Refining a Helical Minibinder Against Phosphoglycolate Phosphatase

The starting design is a 91-residue minibinder that rests two helices against phosphoglycolate phosphatase from Desulfobacterales. All structures and outcomes described here come from calculation, and none has been measured in the laboratory.

Target sequence: MKQKITPEAIRVVAFDCDGVMFDTEETNRIYYNTILDRFGMPSLSDEQFRYVHMATVGQALDYLFEGRVDMGEVRAATAAFDYASLIPHMKMEPSLIRVLTTLAPRCKRAIATNRANTMEAVLAFHGLSDLFELVVTSMVVEHPKPAPDQLHKIMDHFDVAAHEILYIGDSTTDQLAAQAAGVPFVAFGNPELTADAHMDSLDEIPPLLGLGNAS

Starting design: MSEKQRKAEEKFVKQSELLFRRIEEAIEEIKELYKEVKETEEEGDKEKNKKAKEELDEKLDELFQNISDLFNLIGDYEAKMAKIREEERKQ

Structure prediction before any mutation:
Amino acid sequence: MKQKITPEAIRVVAFDCDGVMFDTEETNRIYYNTILDRFGMPSLSDEQFRYVHMATVGQALDYLFEGRVDMGEVRAATAAFDYASLIPHMKMEPSLIRVLTTLAPRCKRAIATNRANTMEAVLAFHGLSDLFELVVTSMVVEHPKPAPDQLHKIMDHFDVAAHEILYIGDSTTDQLAAQAAGVPFVAFGNPELTADAHMDSLDEIPPLLGLGNAS
Amino acid sequence: MSEKQRKAEEKFVKQSELLFRRIEEAIEEIKELYKEVKETEEEGDKEKNKKAKEELDEKLDELFQNISDLFNLIGDYEAKMAKIREEERKQ
Repeated sequence: MKQKITPEAIRVVAFDCDGVMFDTEETNRIYYNTILDRFGMPSLSDEQFRYVHMATVGQALDYLFEGRVDMGEVRAATAAFDYASLIPHMKMEPSLIRVLTTLAPRCKRAIATNRANTMEAVLAFHGLSDLFELVVTSMVVEHPKPAPDQLHKIMDHFDVAAHEILYIGDSTTDQLAAQAAGVPFVAFGNPELTADAHMDSLDEIPPLLGLGNAS
Repeated sequence: MSEKQRKAEEKFVKQSELLFRRIEEAIEEIKELYKEVKETEEEGDKEKNKKAKEELDEKLDELFQNISDLFNLIGDYEAKMAKIREEERKQ
């Protein structure tokens, strides 16, 4: 770990989208089932789902299709997928809006996501458009996560140092981006990551920062 | 061309140029990884060869994702311009 969390210094809280702001279980199920259906294959069994939910997309596609369908055809199908169709099925983390509201008087709130084109639509559909001061998608930086570019953009935008940002992520990609930027990192729902703190609910953020805990 | 059209066009050009650079970079990395796969096959180092093939597959998946993002960007732009043109005809 490169940084300790200094609660009083944090001026910006940045969130990853998928796996942090939203649970991706149902959207992953729909995604793979749509591809399977295109090739005339049965929907995911429970056993298959347990594997693909934790795997990378590439690993999951190999697992489901290798030896059965030409993988070039599978990749073409994924390239043609309508990702906007998944937005209604995203399940918001239950405490997200409450936490964002609690942070607002003291912290800027930002998103750092590898989503390219759909982030605005996600925010609009789920009623979040006015709750973030900055949204950094993969389309506004030269290199997305695991590169530090998105966190650097947040630093530049708010004129803050790395230690003044708290980044909440759920994946190795997030861990690596935070390490490269020197930003304090919280691992959400993933005990296997190297992080400065670990959480299973976003409600744990305000107490960590000394907010909302006047006892 | 209206100000709304000009702004939409500027955003589209900027974002498409970004995706082209990412595609170009991925292609260059794929070329190097293919070379590494070939070299490790000739050397007989099965562990290095497996790792190089895995990295190559990951970079191919990245390339296809960038291509998908480009197609979606083009489609979104065309839909947005059609909507702007329709709104401006009604004025």

The binder's first helix lies along a target loop. Its Q15, L18 and L19 gather around target M139, and its R21 forms a salt bridge with target E142, which also lies near the like charge of binder E25. Binder R22 hydrogen bonds to the target backbone at S138, V141 and E142 and leans on P144. On the second helix, D61 pairs with target R75, F64 rests against the same arginine, S68 meets target A79, and D69 reaches target A116 and N117.

Each candidate is made from the best design so far, called the parent sequence, and is judged against it. Replacements always refer to the binder.

Candidate 1 combines E17K, L60Q and D61Q and is computed to be favorable. Position 17, on the first helix, has no lasting target contact before or after. On the second helix, L60 also had none, whereas Q60 lies against target R75 and hydrogen bonds to it. Q61 gives up the aspartate's salt bridge to R75, but packs against target V57 and G58 and hydrogen bonds to T78. These glutamine contacts plausibly outweigh both that loss and the loss of binder D69's backbone hydrogen bond to target N117, although no single replacement can be credited. All three enter the parent sequence.

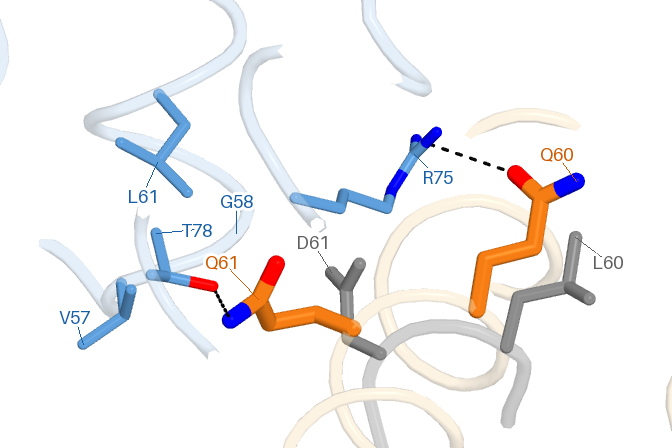
D61Q and L60Q near target V57, G58, R75 and T78, with old side chains in gray, new ones in orange and target residues in blue. In every panel, a dashed line is a polar contact in that particular model; the discussion ignores those that don't recur across predictions.

Candidate 2, with R22T, Q61Y and L73Y, is strongly disfavored by the calculation. The binder cannot be placed on the target with confidence, so only the parent's contacts offer clues. Threonine is too short to reproduce R22's hydrogen bonds to the target loop, and tyrosine may crowd the site that Q61 occupies beside target V57 and G58. Binder L73 only grazed target M139.

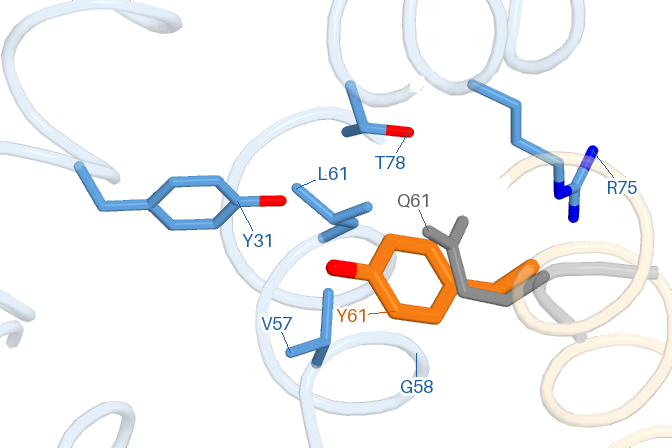
Q61Y, overlaid on the parent's pose, near target V57, G58, R75 and T78.

Candidate 3 carries L18I, D57E, Q61D and F64L and is predicted to be highly deleterious. No reliable complex emerges. Glutamate at 57 keeps a negative charge that suits target R75 but sits close to target D62, and aspartate at 61 adds another charge with less reach than glutamine. The other replacements reshape the hydrophobic contacts of L18 with target M139 and of F64 with target R75 and A76. Any of these could contribute.

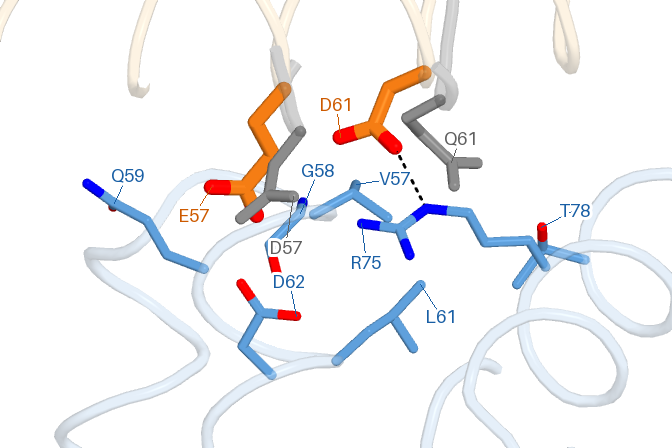
Q61D and D57E near target V57, G58, D62, R75 and T78.

R22Q, Q60R and Q65R, together in candidate 4, are expected to hurt greatly. The binding geometry becomes uncertain. Glutamine at 22 lacks the long, charged side chain with which arginine engages the target backbone, while arginine at 60 would bring a positive charge up to target R75. Binder Q65 had only brushed target Y83. Both candidates that remove R22 fare badly, though each changes other positions too.

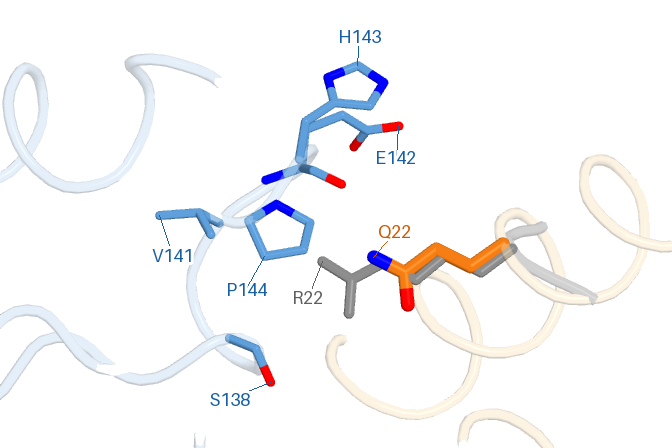
R22Q, overlaid on the parent's pose, beside target S138, V141, E142 and P144.

Candidate 5 introduces L18Y, D69K and D76P and is far inferior by the score. Again the model finds no dependable placement. Tyrosine is bulkier than the leucine that fits against target M139 and E142, and lysine reverses the charge beside target A116. Binder D76 scarcely reached target N117, but proline lacks a backbone amide hydrogen and may disturb the second helix.

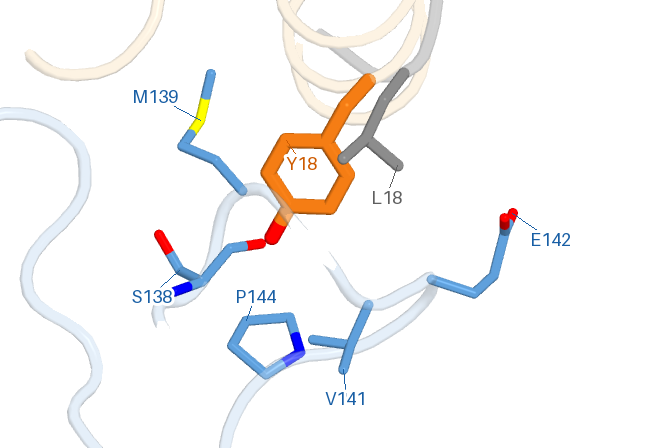
L18Y, overlaid on the parent's pose, near target M139 and E142.

Candidate 6 makes the single replacement D57N, which is predicted to be beneficial. The aspartate formed a salt bridge with target R75 while pressing against the like charge of target D62. Asparagine is nearly the same size but neutral: it hydrogen bonds to R75 and to the backbone of target G58. Binder F64 also gains contact with target A79. The likely lesson is that, between oppositely charged neighbors, an amide can keep a useful interaction while shedding a repulsion. N57 joins the parent sequence.

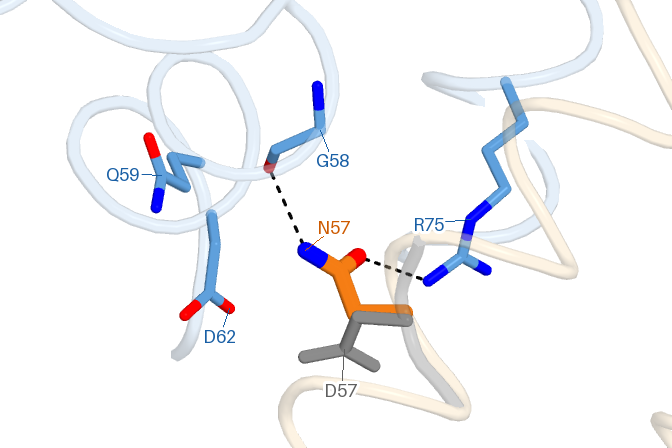
D57N among target G58, Q59, D62 and R75.

For candidate 7, Q15L, N57K and Q65T are computed to be very unfavorable. The pose is unresolved. Lysine at 57 might suit target D62, but it would bring positive charge near R75 and replace the amide's hydrogen bonds. Threonine at 65 may fall short of target Y83, to which Q65 now hydrogen bonds. Leucine at 15 looks reasonable beside target M139, but its own effect cannot be separated.

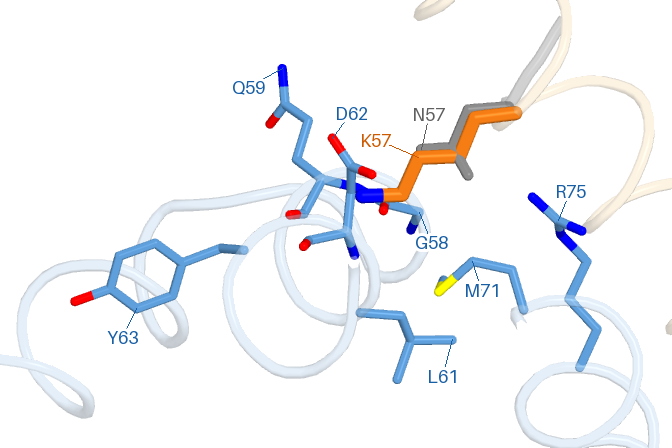
N57K, overlaid on the parent's pose, near target G58, D62 and R75.

The calculation strongly disfavors candidate 8, which contains R21H, N57S and F64H. Here the changed contacts can be seen. H21 no longer engages the target, so the salt bridge to E142 disappears. S57 hydrogen bonds to target D62 in place of G58 and R75. H64 still lies against target R75 and A79 but loses A76. Each side chain is smaller than the one it replaces, and lost reach across both helices is a plausible explanation.

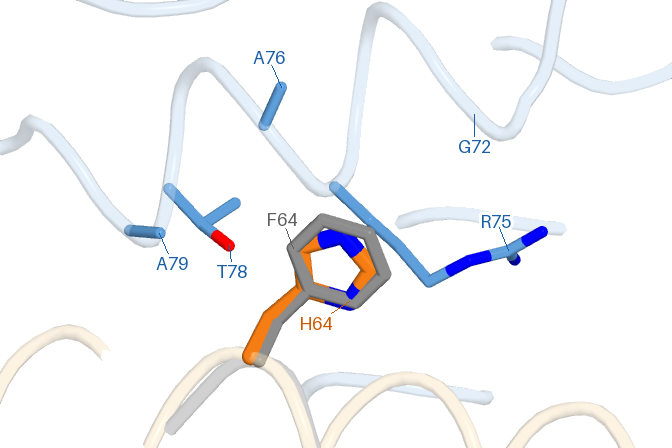
F64H beside target R75, A76 and A79.

Candidate 9, bearing L19A, N57T and E58N, is expected to hurt substantially. It yields no trustworthy pose. Alanine removes most of the side chain that covered target M139, and threonine lacks the amide of N57. Binder E58 had hydrogen bonded to target T56 and the backbone of Q59, partners that a shorter, uncharged asparagine may not hold.

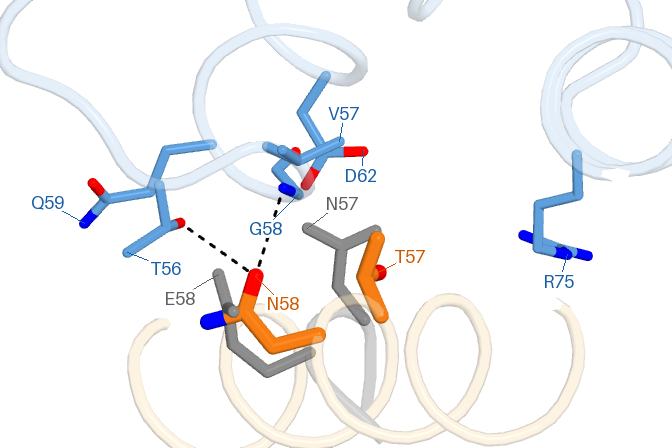
E58N and N57T near target T56, G58, Q59, D62 and R75.

Candidate 10 joins L18R, Q61D, F64D and N72Q and is markedly inferior by the score. With no settled complex to inspect, the cause remains an inference. Charged residues replace both the leucine on target M139 and the aromatic ring on target R75, A76 and A79, and burying such charges is costly. Position 61 is also shortened, and the side chain at 72, next to target N117, is lengthened.

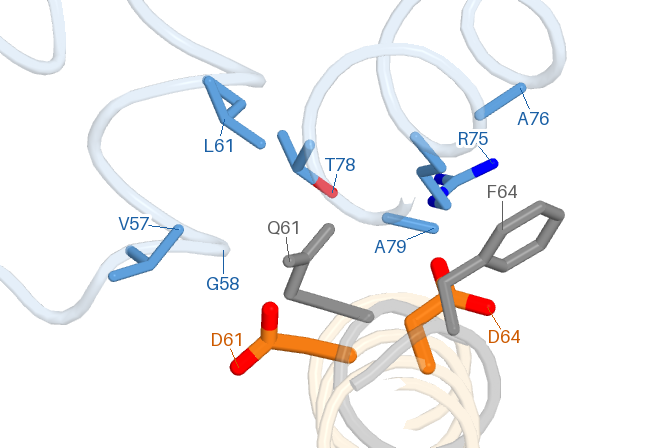
Q61D and F64D, overlaid on the parent's pose, near target V57, R75, T78 and A79.

Q61N, F64T and L73Q make candidate 11, which is predicted to be severely deleterious. Its position on the target is undetermined. Asparagine keeps the amide at 61 but may be too short to span target V57 and T78. Threonine covers much less of the target helix than phenylalanine, and glutamine puts a polar group where L73 now packs against target M139.

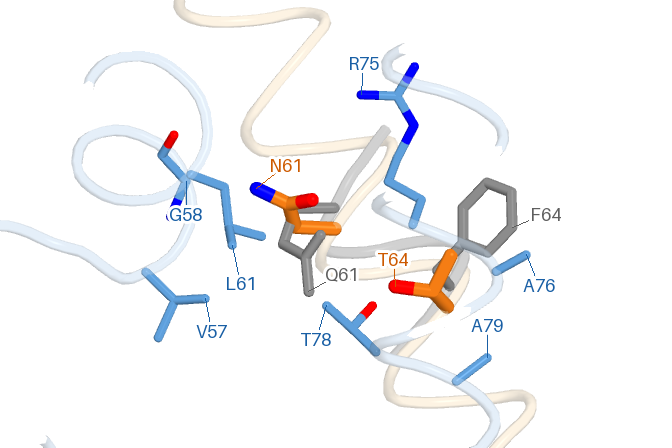
Q61N and F64T near target V57, G58, R75, T78 and A79.

Candidate 12, with Q60T, F64D and D76S, is computed to be highly unfavorable. No convincing pose is found. Binder Q60 and F64 both lie against target R75, so this candidate disturbs that arginine's surroundings from two positions. Aspartate could in principle pair with it, but cannot supply a ring's broad surface. Serine at 76 alters only a marginal contact with target N117.

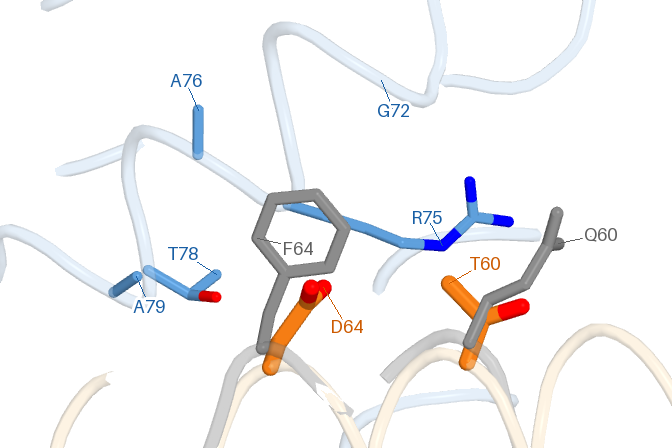
F64D and Q60T, overlaid on the parent's pose, beside target R75, A76 and A79.

Candidate 13 changes only E58M, and this is expected to hurt a great deal. Methionine makes no persistent contact, so the hydrogen bonds to target T56 and the Q59 backbone vanish. Binder Q61 also stops packing on target G58. Because the replacement stands alone, it gives direct evidence that position 58 matters, probably because the carboxylate anchors this part of the second helix.

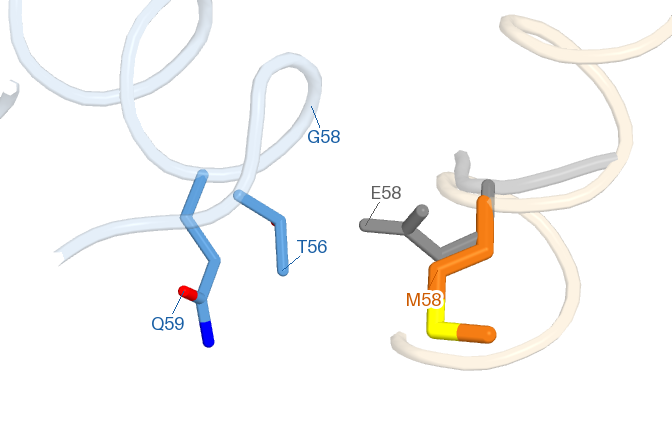
E58M near target T56, G58 and Q59.

F64Y alone, candidate 14, is predicted to be neutral. Tyrosine covers target R75, A76 and A79 just as phenylalanine does, and its hydroxyl finds no new partner. The shared ring appears to do the work. The parent sequence keeps F64.

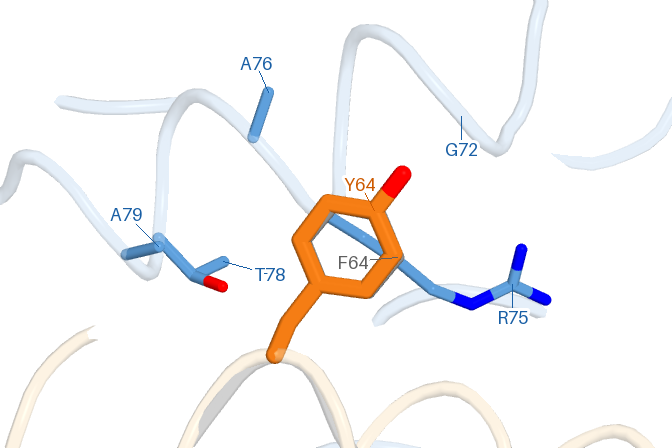
F64Y against target R75, A76 and A79.

Candidate 15 combines E58L, D69R and L73F and is heavily disfavored by the calculation. The model cannot settle on a placement. Leucine, like methionine, cannot make the hydrogen bonds of E58, which may be enough to explain the result. A large cation beside target A116 and a bulkier ring beside target M139 could add to the damage.

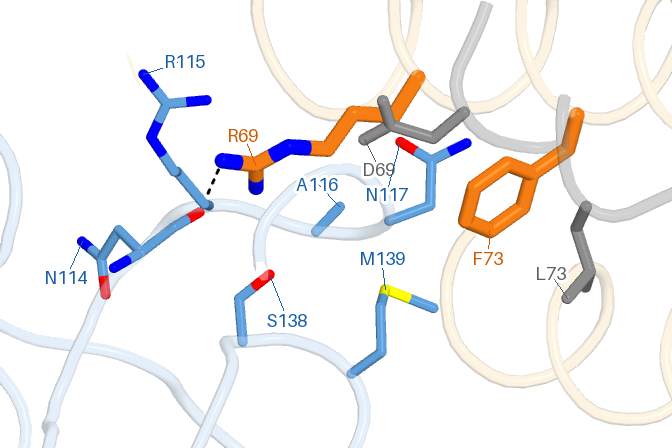
D69R and L73F near target A116, N117 and M139.

Candidate 16 brings together Y34K, F64Y, S68G and D76L and is superior by the score. Position 34, on the first helix, stays clear of the target, and Y64 keeps the ring's contacts. G68 loses serine's hydrogen bond to the backbone of target A79 and only skims that residue. L76, however, packs against target N117, which aspartate hardly reached, and binder D69 regains its backbone hydrogen bond to N117. Since F64Y was neutral alone, a closer fit around N117 is a plausible but unproven source of the gain. All four replacements pass into the parent sequence.

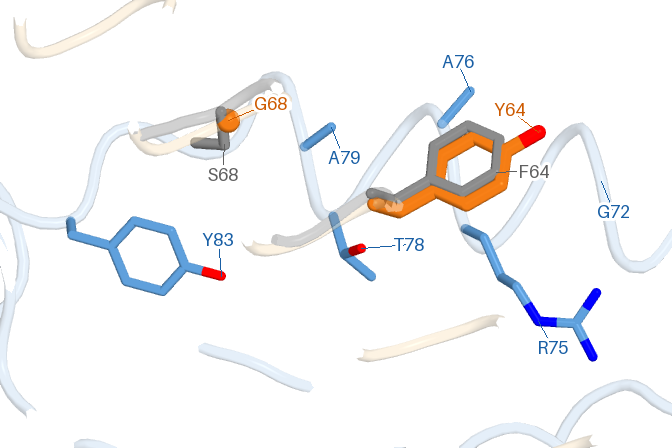
F64Y and S68G beside target R75, A76, A79 and Y83.

In candidate 17, N72E is computed to make essentially no difference. Glutamate keeps the packing against target N117 and adds a hydrogen bond to it. The cost of stripping water from a carboxylate may offset that bond. N72 is retained.

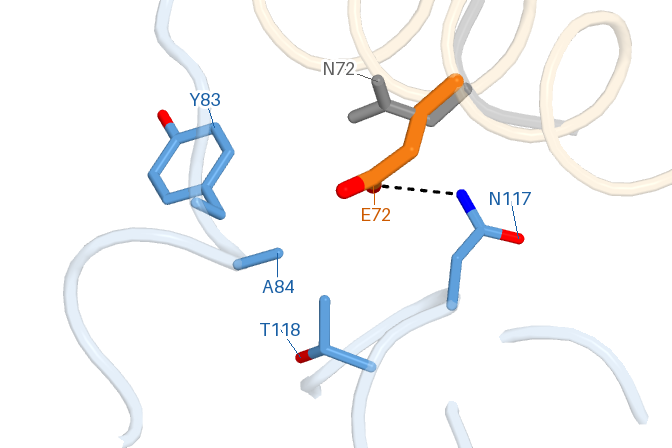
N72E near target Y83, N117 and T118.

Candidate 18, K50E, is expected neither to help nor to hurt. Neither side chain at this second-helix position holds a contact with the target. Elsewhere, binder E54 gains a hydrogen bond to target Q59, while binder L73 loses its packing on target M139. These changes may roughly cancel, and the replacement is not kept.

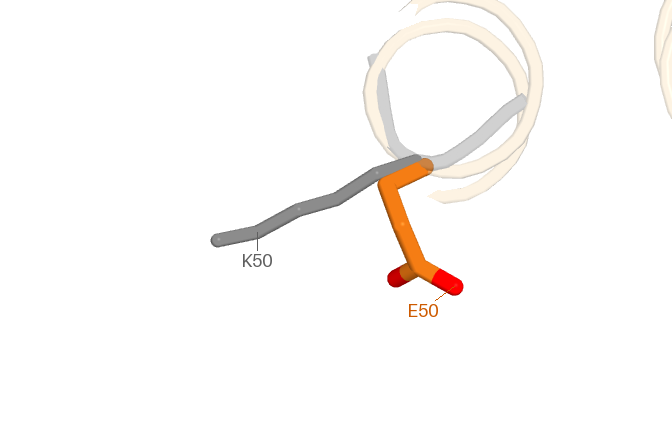
K50E, with no target residue close enough to be drawn.

The best design overall is candidate 16, which carries E17K, Y34K, D57N, L60Q, D61Q, F64Y, S68G and D76L. It is far superior to the starting design by the score, and its interface is predicted with confidence.

Final design: MSEKQRKAEEKFVKQSKLLFRRIEEAIEEIKELKKEVKETEEEGDKEKNKKAKEELNEKQQELYQNIGDLFNLIGLYEAKMAKIREEERKQ

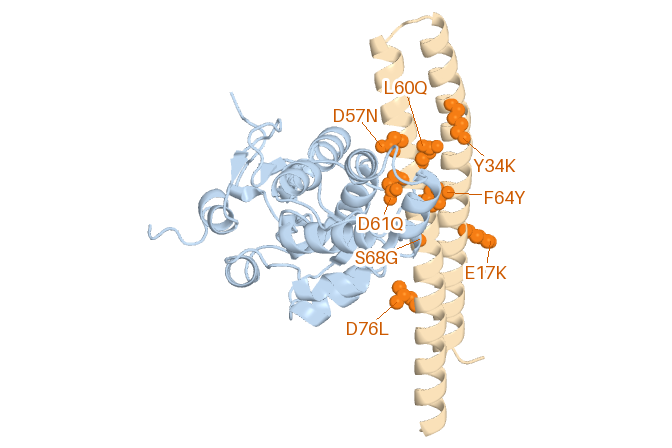
The final complex, with the target in pale blue, the binder in pale orange and side chains that differ from the start as orange spheres.

Against this target, the predictions favor precise polar contacts on the second helix. The clearest preferences are a neutral asparagine at binder position 57, between target D62 and R75, and a glutamate at 58 to hydrogen bond with target T56. They also favor glutamines at 60 and 61, reaching target R75 and T78, and a phenylalanine or tyrosine at 64 lying across target R75, A76 and A79. Farther along, binder Q65 meets target Y83, and D69, N72 and L76 surround target N117, with glutamate tolerated at 72.

On the other side of the interface, the best models keep binder Q15, L18, L19 and L73 around target M139, with R21 paired to target E142 and R22 holding the neighboring backbone. These preferences are less certain, because the positions were changed only in combinations. The predictions argue most directly against a negative charge at 57 and a hydrophobic residue at 58. More tentatively, they discourage shortening the arginines or interface glutamines, placing small or charged residues at 64, and putting proline in the second helix.